# A minibinder for Spermatogenesis associated 6-like protein

The target was isoform 2 of Spermatogenesis associated 6-like protein, from Boreoeutheria.

Target sequence: MPLEVVVELQIRAISCPGVFLPGKQDVYLGVYLMNQYLETNSFPSAFPIMIQESMRFEKVFESAVDPGAVVDLLESFLARFELIQLVPPVWDELAYYEENTRDFLFPEPKLTPSHPRRCREVLMKTALGFPGIAPKIEFSTRTAIRECVFLHRNRFLVDSKSWLL

Starting binder: NDSPVSEAQREQRASLLRGPMLAALERENGRPTDEIFRIWFEKKLAGIDNRRMREYLRRVFDRLLAEARAEYEERRRQ

Modelled complex:
């Protein structure tokens, strides 16, 4: 039975206290997840960068037998944020964060869910010459794994099982 | 001589560049030239000391750029 993974990624902000970027060109965040790539809009190059955007990633795993198998397969996929400055004619990477998609989507459980938004923060790694401390990205994810059935070359989502993780 | 695992990992990483190239084409309405993409790509090769691996990855890059341009043109028709 094919299974579909659906990820809603909410990106709130990128903070970097006390750091002033030398370039005035706009910045944006590139996001890789499950072999897909999406970008945020561009923003002024001043921290904090208040992004407040959502992204949706979907992938069908045709050969997975259960959600556990899907989670295992996700380890082979990259999850990556790139902070990019739009310096025409090129695109400079200022900082990045990466890990495998399994660990990115299923981190250790939070012990204090007083903030039900499932917010997380990660420190980025900086490019050579970055002018200060590492930037921090605040974001949240919501992941669902659900059964998916193909009938006559058409895909139908079967409303039989969903795993909200 | 690089190990097979290291070579496969580098090619897998290079294939990720298709997404950013397509995004750049869409953002800039097709204006980025092949030379602009090569400048960008060469920065990513700078940490790779193996000359044969760099030459291989340049061929992979050329294929990926062609694929990104073809997909960009397909999306414009729709």
């Amino acid at each position: 039975m094919p299974l579909e993974v659906v990820v809603e990624l909410q990106i709130r902000a990128i903070s970097c206290p006390g750091v002033f970027l030398p370039g005035k060109q706009d910045v944006y965040l590139g996001v890789y997840l499950m072999n897909q790539y999406l970008e945020t809009n561009s923003f002024p190059s001043a921290f904090p960068i208040m992004i407040q955007e959502s992204m949706r990633f979907e992938k069908v795993f045709e050969s997975a037998v259960d959600p556990g198998a899907v989670v295992d397969l996700l380890e082979s996929f990259l999850a990556r944020f790139e902070l990019i400055q739009l310096v025409p004619p090129v695109w400079d990477e200022l900082a990045y964060y990466e890990e495998n998609t399994r660990d990115f989507l299923f981190p250790e459980p939070k012990l204090t869910p007083s903030h039900p938004r499932r917010c997380r923060e990660v420190l980025m790694k900086t490019a050579l010459g970055f002018p200060g401390i590492a930037p921090k990205i605040e974001f949240s994810t919501r992941t669902a794994i659900r059964e998916c059935v193909f009938l006559h070359r058409n895909r139908f989502l079967v409303d039989s099982k969903s795993w909200l993780l | 001589n690089d190990s097979p695992v290291s070579e496969a990992q580098r090619e897998q990483r290079a294939s990720l560049l298709r997404g950013p190239m397509l995004a750049a084409l869409e953002r800039e309405n097709g204006r980025p030239t092949d030379e602009i993409f090569r400048i960008w790509f060469e920065k990513k090769l700078a940490g790779i000391d193996n000359r044969r691996m760099r030459e291989y990855l340049r061929r992979v890059f050329d294929r990926l750029l062609a694929e990104a341009r073809a997909e960009y043109e397909e999306r414009r028709r729709q």

All structures and binding effects described here were computed, not measured.

## The first helix and its neighbours

Trial 1 combined the binder mutations R13→K and P32→E. R13 formed a salt bridge with target E98, close to the like-charged target R80, while P32, in a loop, rested against target W91. Predicted affinity decreased sharply, and no reliable bound arrangement emerged. Lysine's shorter reach or a carboxylate beside the tryptophan ring could have been responsible.

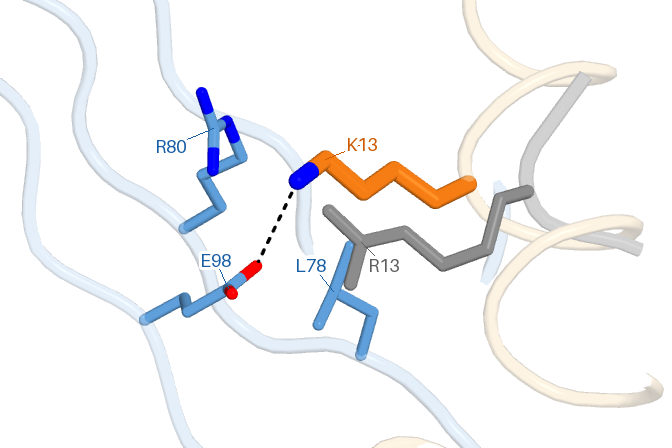
R13→K near target L78, R80 and E98, with the old side chain gray, the new one orange and target residues blue. Only one of the repeated predictions is pictured each time, with dashes for its possible hydrogen bonds; some don't hold up in repeat predictions, and the text doesn't count them.

Trial 2 paired G19→Q in the first helix with F37→P in the second. G19 grazed target Y37, and F37 lay against target W91. The pair was predicted to diminish binding greatly, leaving the binder's placement uncertain. Proline removes an aromatic ring and can disrupt a helix, although the glutamine may also have contributed.

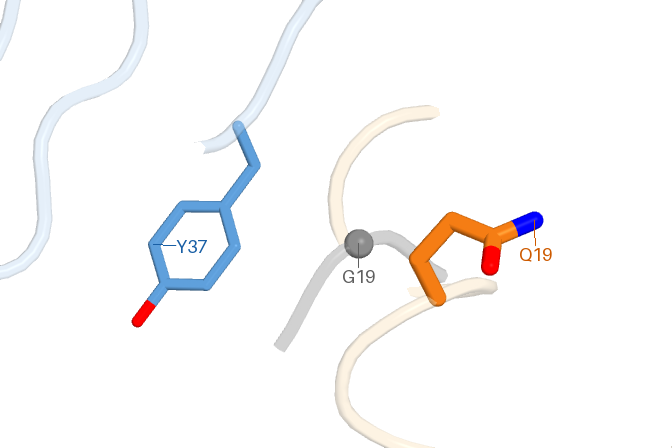
G19→Q beside target Y37.

Trial 3 made R18→A, at a first-helix position without lasting target contact. Predicted affinity increased, and this became the best design so far. A18 made no steady contact either, but binder Q12 now met target L78 and hydrogen-bonded to its backbone, while the backbone of binder L16 bonded to target Y32. Alanine favors helices and may have helped settle this segment.

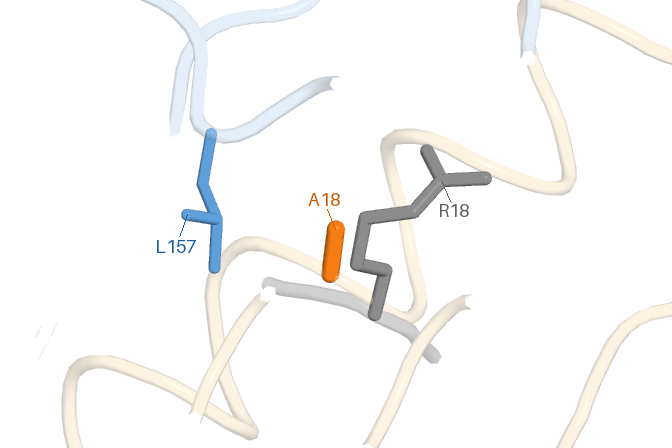
R18→A, shown with target L157.

Trial 4 added S15→N and E74→R. S15 brushed target N35, whereas E74, in the third helix, had no regular partner on the target. Together they were predicted to boost binding, and both were kept. N15 lightly touched target Y32 as well as N35. Its longer amide side chain may suit this polar edge, but its effect could not be separated from the charge reversal.

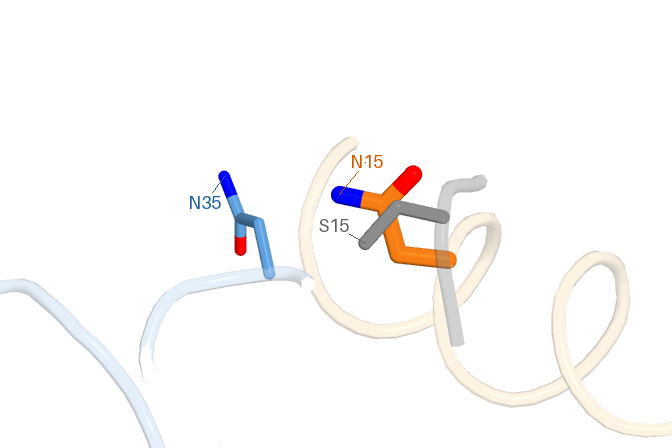
S15→N beside target N35.

## Around the target's tyrosines and acidic residues

In trial 5, P20→A accompanied F37→Y. Binder P20 sat against target Y32 and Y37, and binder F37 against target W91. A large decrease in predicted affinity followed, with no dependable model of the complex. Alanine may have covered the tyrosines too sparsely, or the added hydroxyl may have been poorly accommodated near the tryptophan.

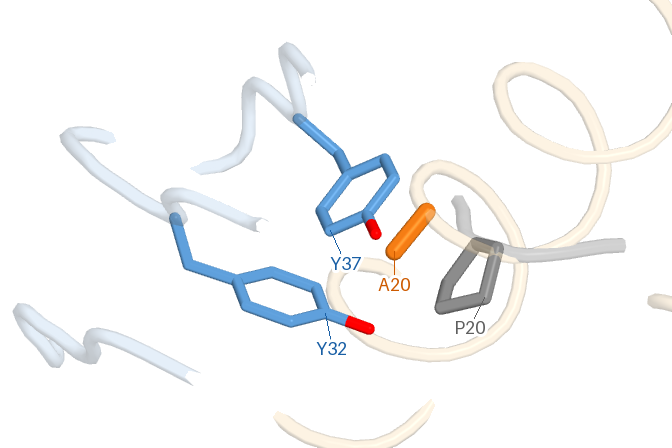
P20→A with target Y32 and Y37, the variant overlaid on the earlier pose.

Trial 6 introduced A24→D and K44→N. A24, in the first helix, touched target W91; K44, in the second, formed salt bridges with target E82 and E93, near R80. Predicted affinity fell steeply, and the binder could not be placed with confidence. Both mutations made it more negative, which probably suited this acidic region poorly.

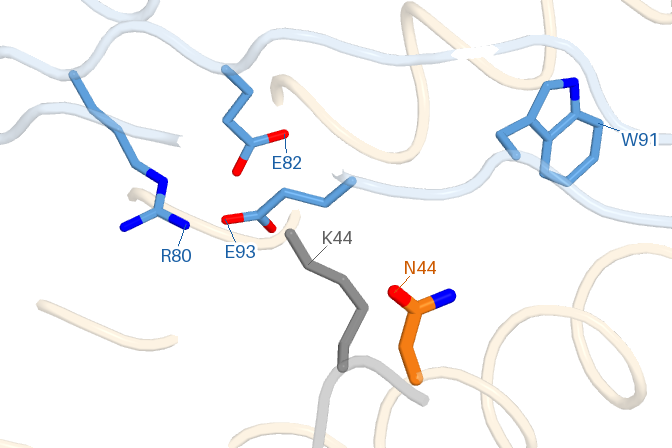
K44→N overlaid on the earlier pose, among target R80, E82, W91 and E93.

Trial 7 tested R27→F alone. This first-helix arginine hydrogen-bonded to target Y28, lay along Y28 and L86, and paired with E39. The mutation was predicted to diminish binding severely, and no convincing complex resulted. Phenylalanine offers nonpolar surface but neither charge nor side-chain hydrogen-bond donors, suggesting that arginine's polar contacts mattered.

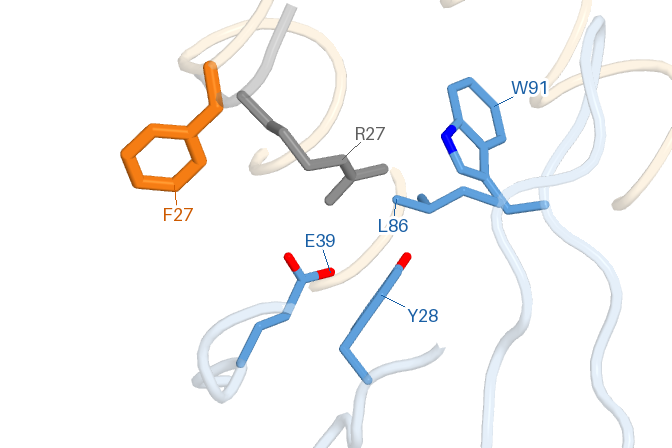
R27→F overlaid on the earlier pose, with target Y28, E39, L86 and W91.

Trial 8 joined R13→M to P20→A, altering both the partner of target E98 and the ring against target Y32 and Y37. Predicted affinity decreased greatly, and the binding geometry was unresolved. Methionine cannot form the salt bridge and alanine offers less surface than proline, so either loss was a plausible cause.

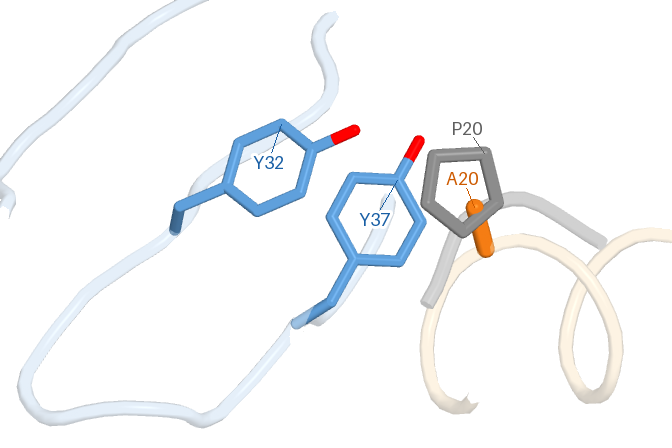
P20→A next to target Y32 and Y37.

Trial 9 made L16→F in the first helix. The leucine contacted target Y32, L78 and R80, and its backbone hydrogen-bonded to Y32. Predicted affinity was essentially unchanged, so leucine stayed. Phenylalanine reproduced the same contacts, implying that the site accepted a larger hydrophobic group without rewarding it.

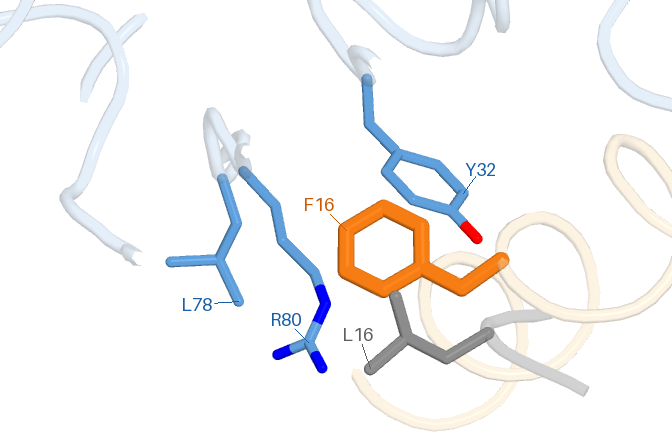
L16→F among target Y32, L78 and R80.

Trial 10 repeated L16→F together with F37→H, which replaced the phenyl ring against target W91. This combination was predicted to diminish binding strongly, and it gave no trustworthy pose. Because L16→F alone had been neutral, histidine was the likelier cause, perhaps being too small and polar for this contact.

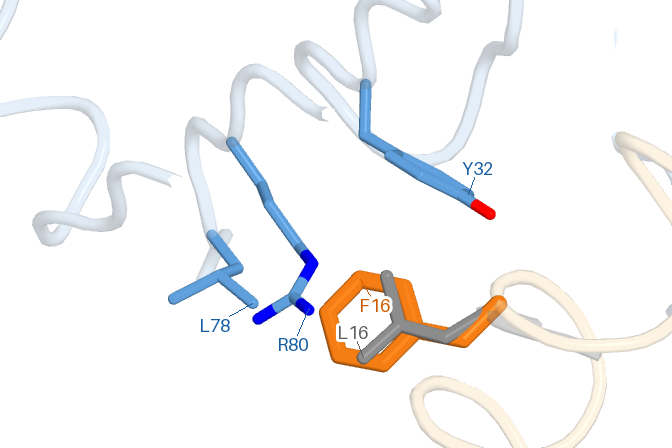
L16→F in the double mutant, with target Y32, L78 and R80.

Trial 11 made the single mutation P20→M, where proline met target Y32 and Y37. Predicted affinity increased, and methionine was carried forward. M20 kept only the contact with Y37, but binder Q12 gained hydrogen bonds to target Y32 and N35, and binder L16 reached target Y37. Removing proline may have regularized the helix, while the long side chain supplied nonpolar surface that alanine lacked.

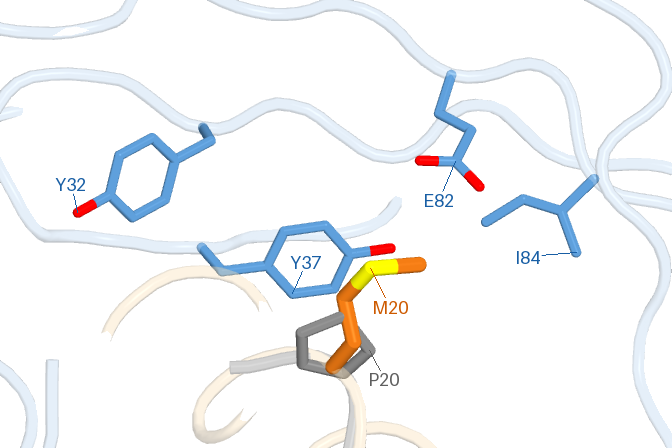
P20→M with target Y32, Y37, E82 and I84.

## The surroundings of target W91 and the binder's other surfaces

Trial 12 combined R13→S, at the salt bridge to target E98, with R75→W, at a third-helix position lacking persistent target contact. Predicted affinity dropped far below that of the best design so far, with no reliable placement. Serine cannot replace arginine's charge. Every R13 replacement had accompanied a large loss, which implicated this residue, although none was tested alone.

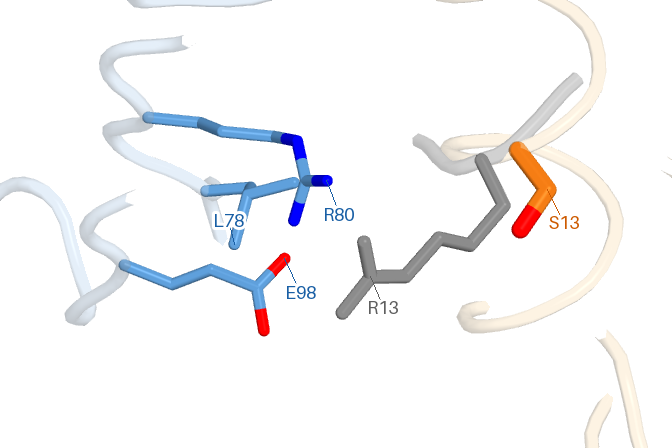
R13→S near target L78, R80 and E98.

Trial 13 applied F37→P by itself, removing the binder's phenyl ring from beside target W91. The predicted decrease in affinity was large. The binder shifted, P37 made no lasting target contact, and binder P32 also lost its hold on W91. The missing ring, a distorted second helix, or both probably loosened the cluster around the tryptophan.

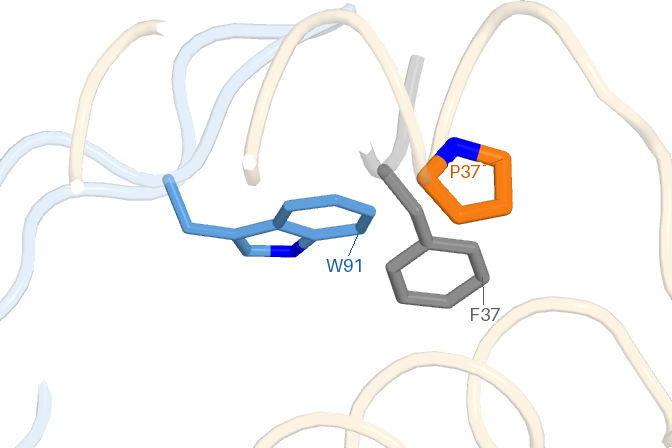
F37→P beside target W91.

Trial 14 made K44→L, replacing the lysine that bridged target E82 and E93. Leucine was predicted to diminish binding greatly, and no well-defined complex remained. Pairing with the glutamates apparently outweighed any repulsion from target R80, a reading also consistent with trial 6.

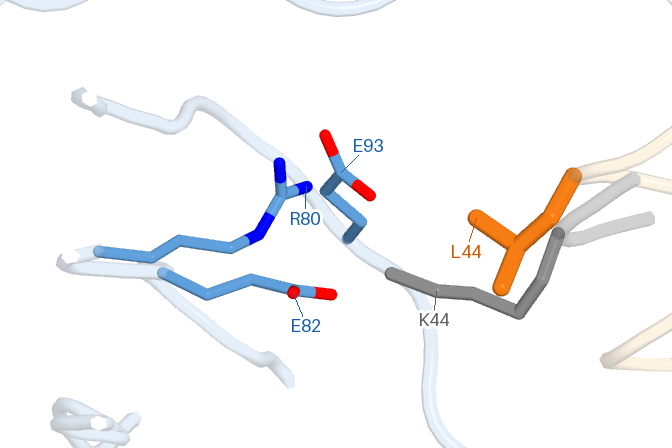
K44→L overlaid on the earlier pose, with target R80, E82 and E93.

Trial 15 brought together L22→D in the first helix and A68→M in the third; neither original residue consistently touched the target. Predicted affinity held about level, and the mutations were not retained. The replacements were likewise unengaged, which probably explained the tolerance.

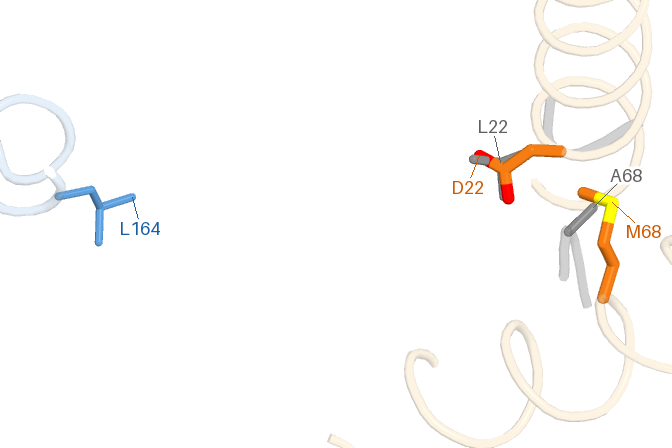
L22→D and A68→M, shown with target L164.

Trial 16 paired A24→K with E28→A in the first helix. A24 adjoined target W91, and E28 just reached target L86. The pair was predicted to boost binding and became part of the best design so far. In a shifted pose, K24 still contacted W91, A28 had no steady partner, and binder R27 exchanged its hydrogen bond to target Y28 for bonds to S42 and the T40 backbone. The more positive charge may have suited the nearby acidic residues, but neither mutation could be credited alone.

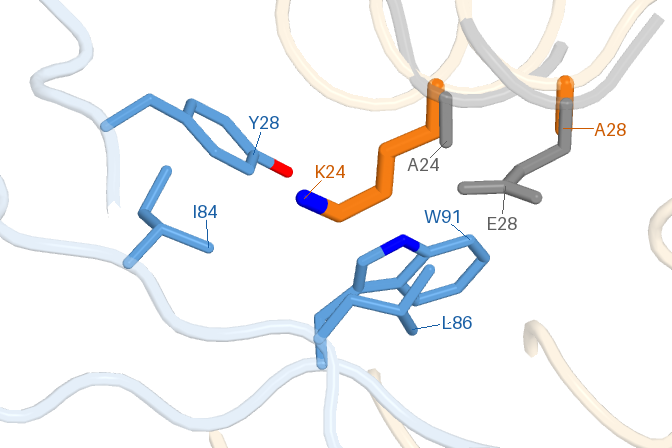
A24→K and E28→A with target Y28, I84, L86 and W91.

Trial 17 combined A23→V and F37→Y. Binder A23, in the first helix, nestled against target Y37 and E39, and binder F37 against target W91. Predicted affinity decreased sharply. Both new residues kept those partners as the pose shifted, and binder K24 even gained a salt bridge to target E39, so the contacts did not explain the loss.

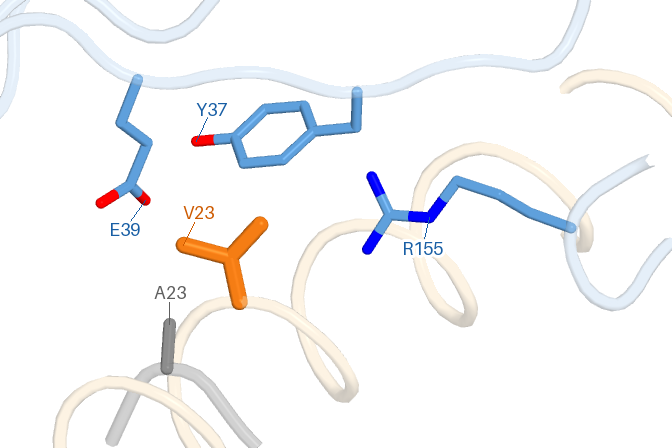
A23→V with target Y37, E39 and R155, the old binder overlaid on the new pose.

## The interface as a whole

The best design overall came from trial 16, with predicted affinity far above that of the start. It carried S15→N, R18→A, P20→M, A24→K, E28→A and E74→R.

Final binder: NDSPVSEAQREQRANLLAGMMLAKLERANGRPTDEIFRIWFEKKLAGIDNRRMREYLRRVFDRLLAEARAEYERRRRQ

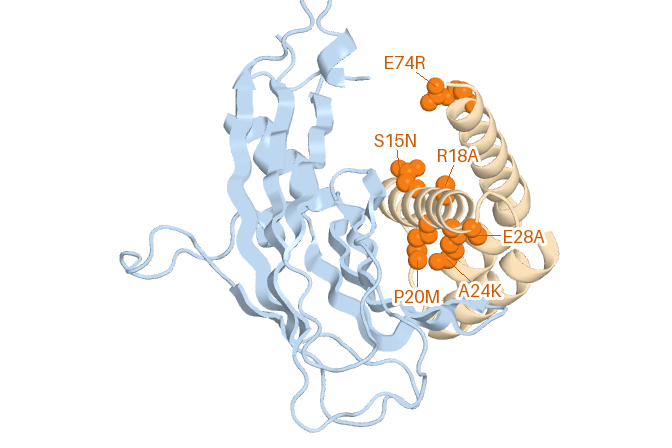
The final complex, with the target pale blue, the binder pale orange and side chains that differ from the start as orange spheres.

The predictions favored a binder that surrounded target W91 with nonpolar surface from P32, I36, F37 and W40, with I36 and I39 also covering target P89 and V90. Along the first helix, they favored hydrophobic side chains against the target's tyrosines: leucine or phenylalanine at 16, and methionine at 20. The amides of binder Q12 and N15 lay beside target Y32, with Q12 supplying hydrogen bonds.

Positive binder residues completed the modelled interface: R13 for target E98, R27 for E39, K43 for D92, and K44 for E82 and E93. Single mutations supported R27 and K44 most directly. The predictions argued against making these two nonpolar or placing proline at binder position 37. Less certainly, because the evidence came from paired mutations, they also disfavored replacing R13, putting an acid at 24, or giving position 37 a more polar ring than phenylalanine.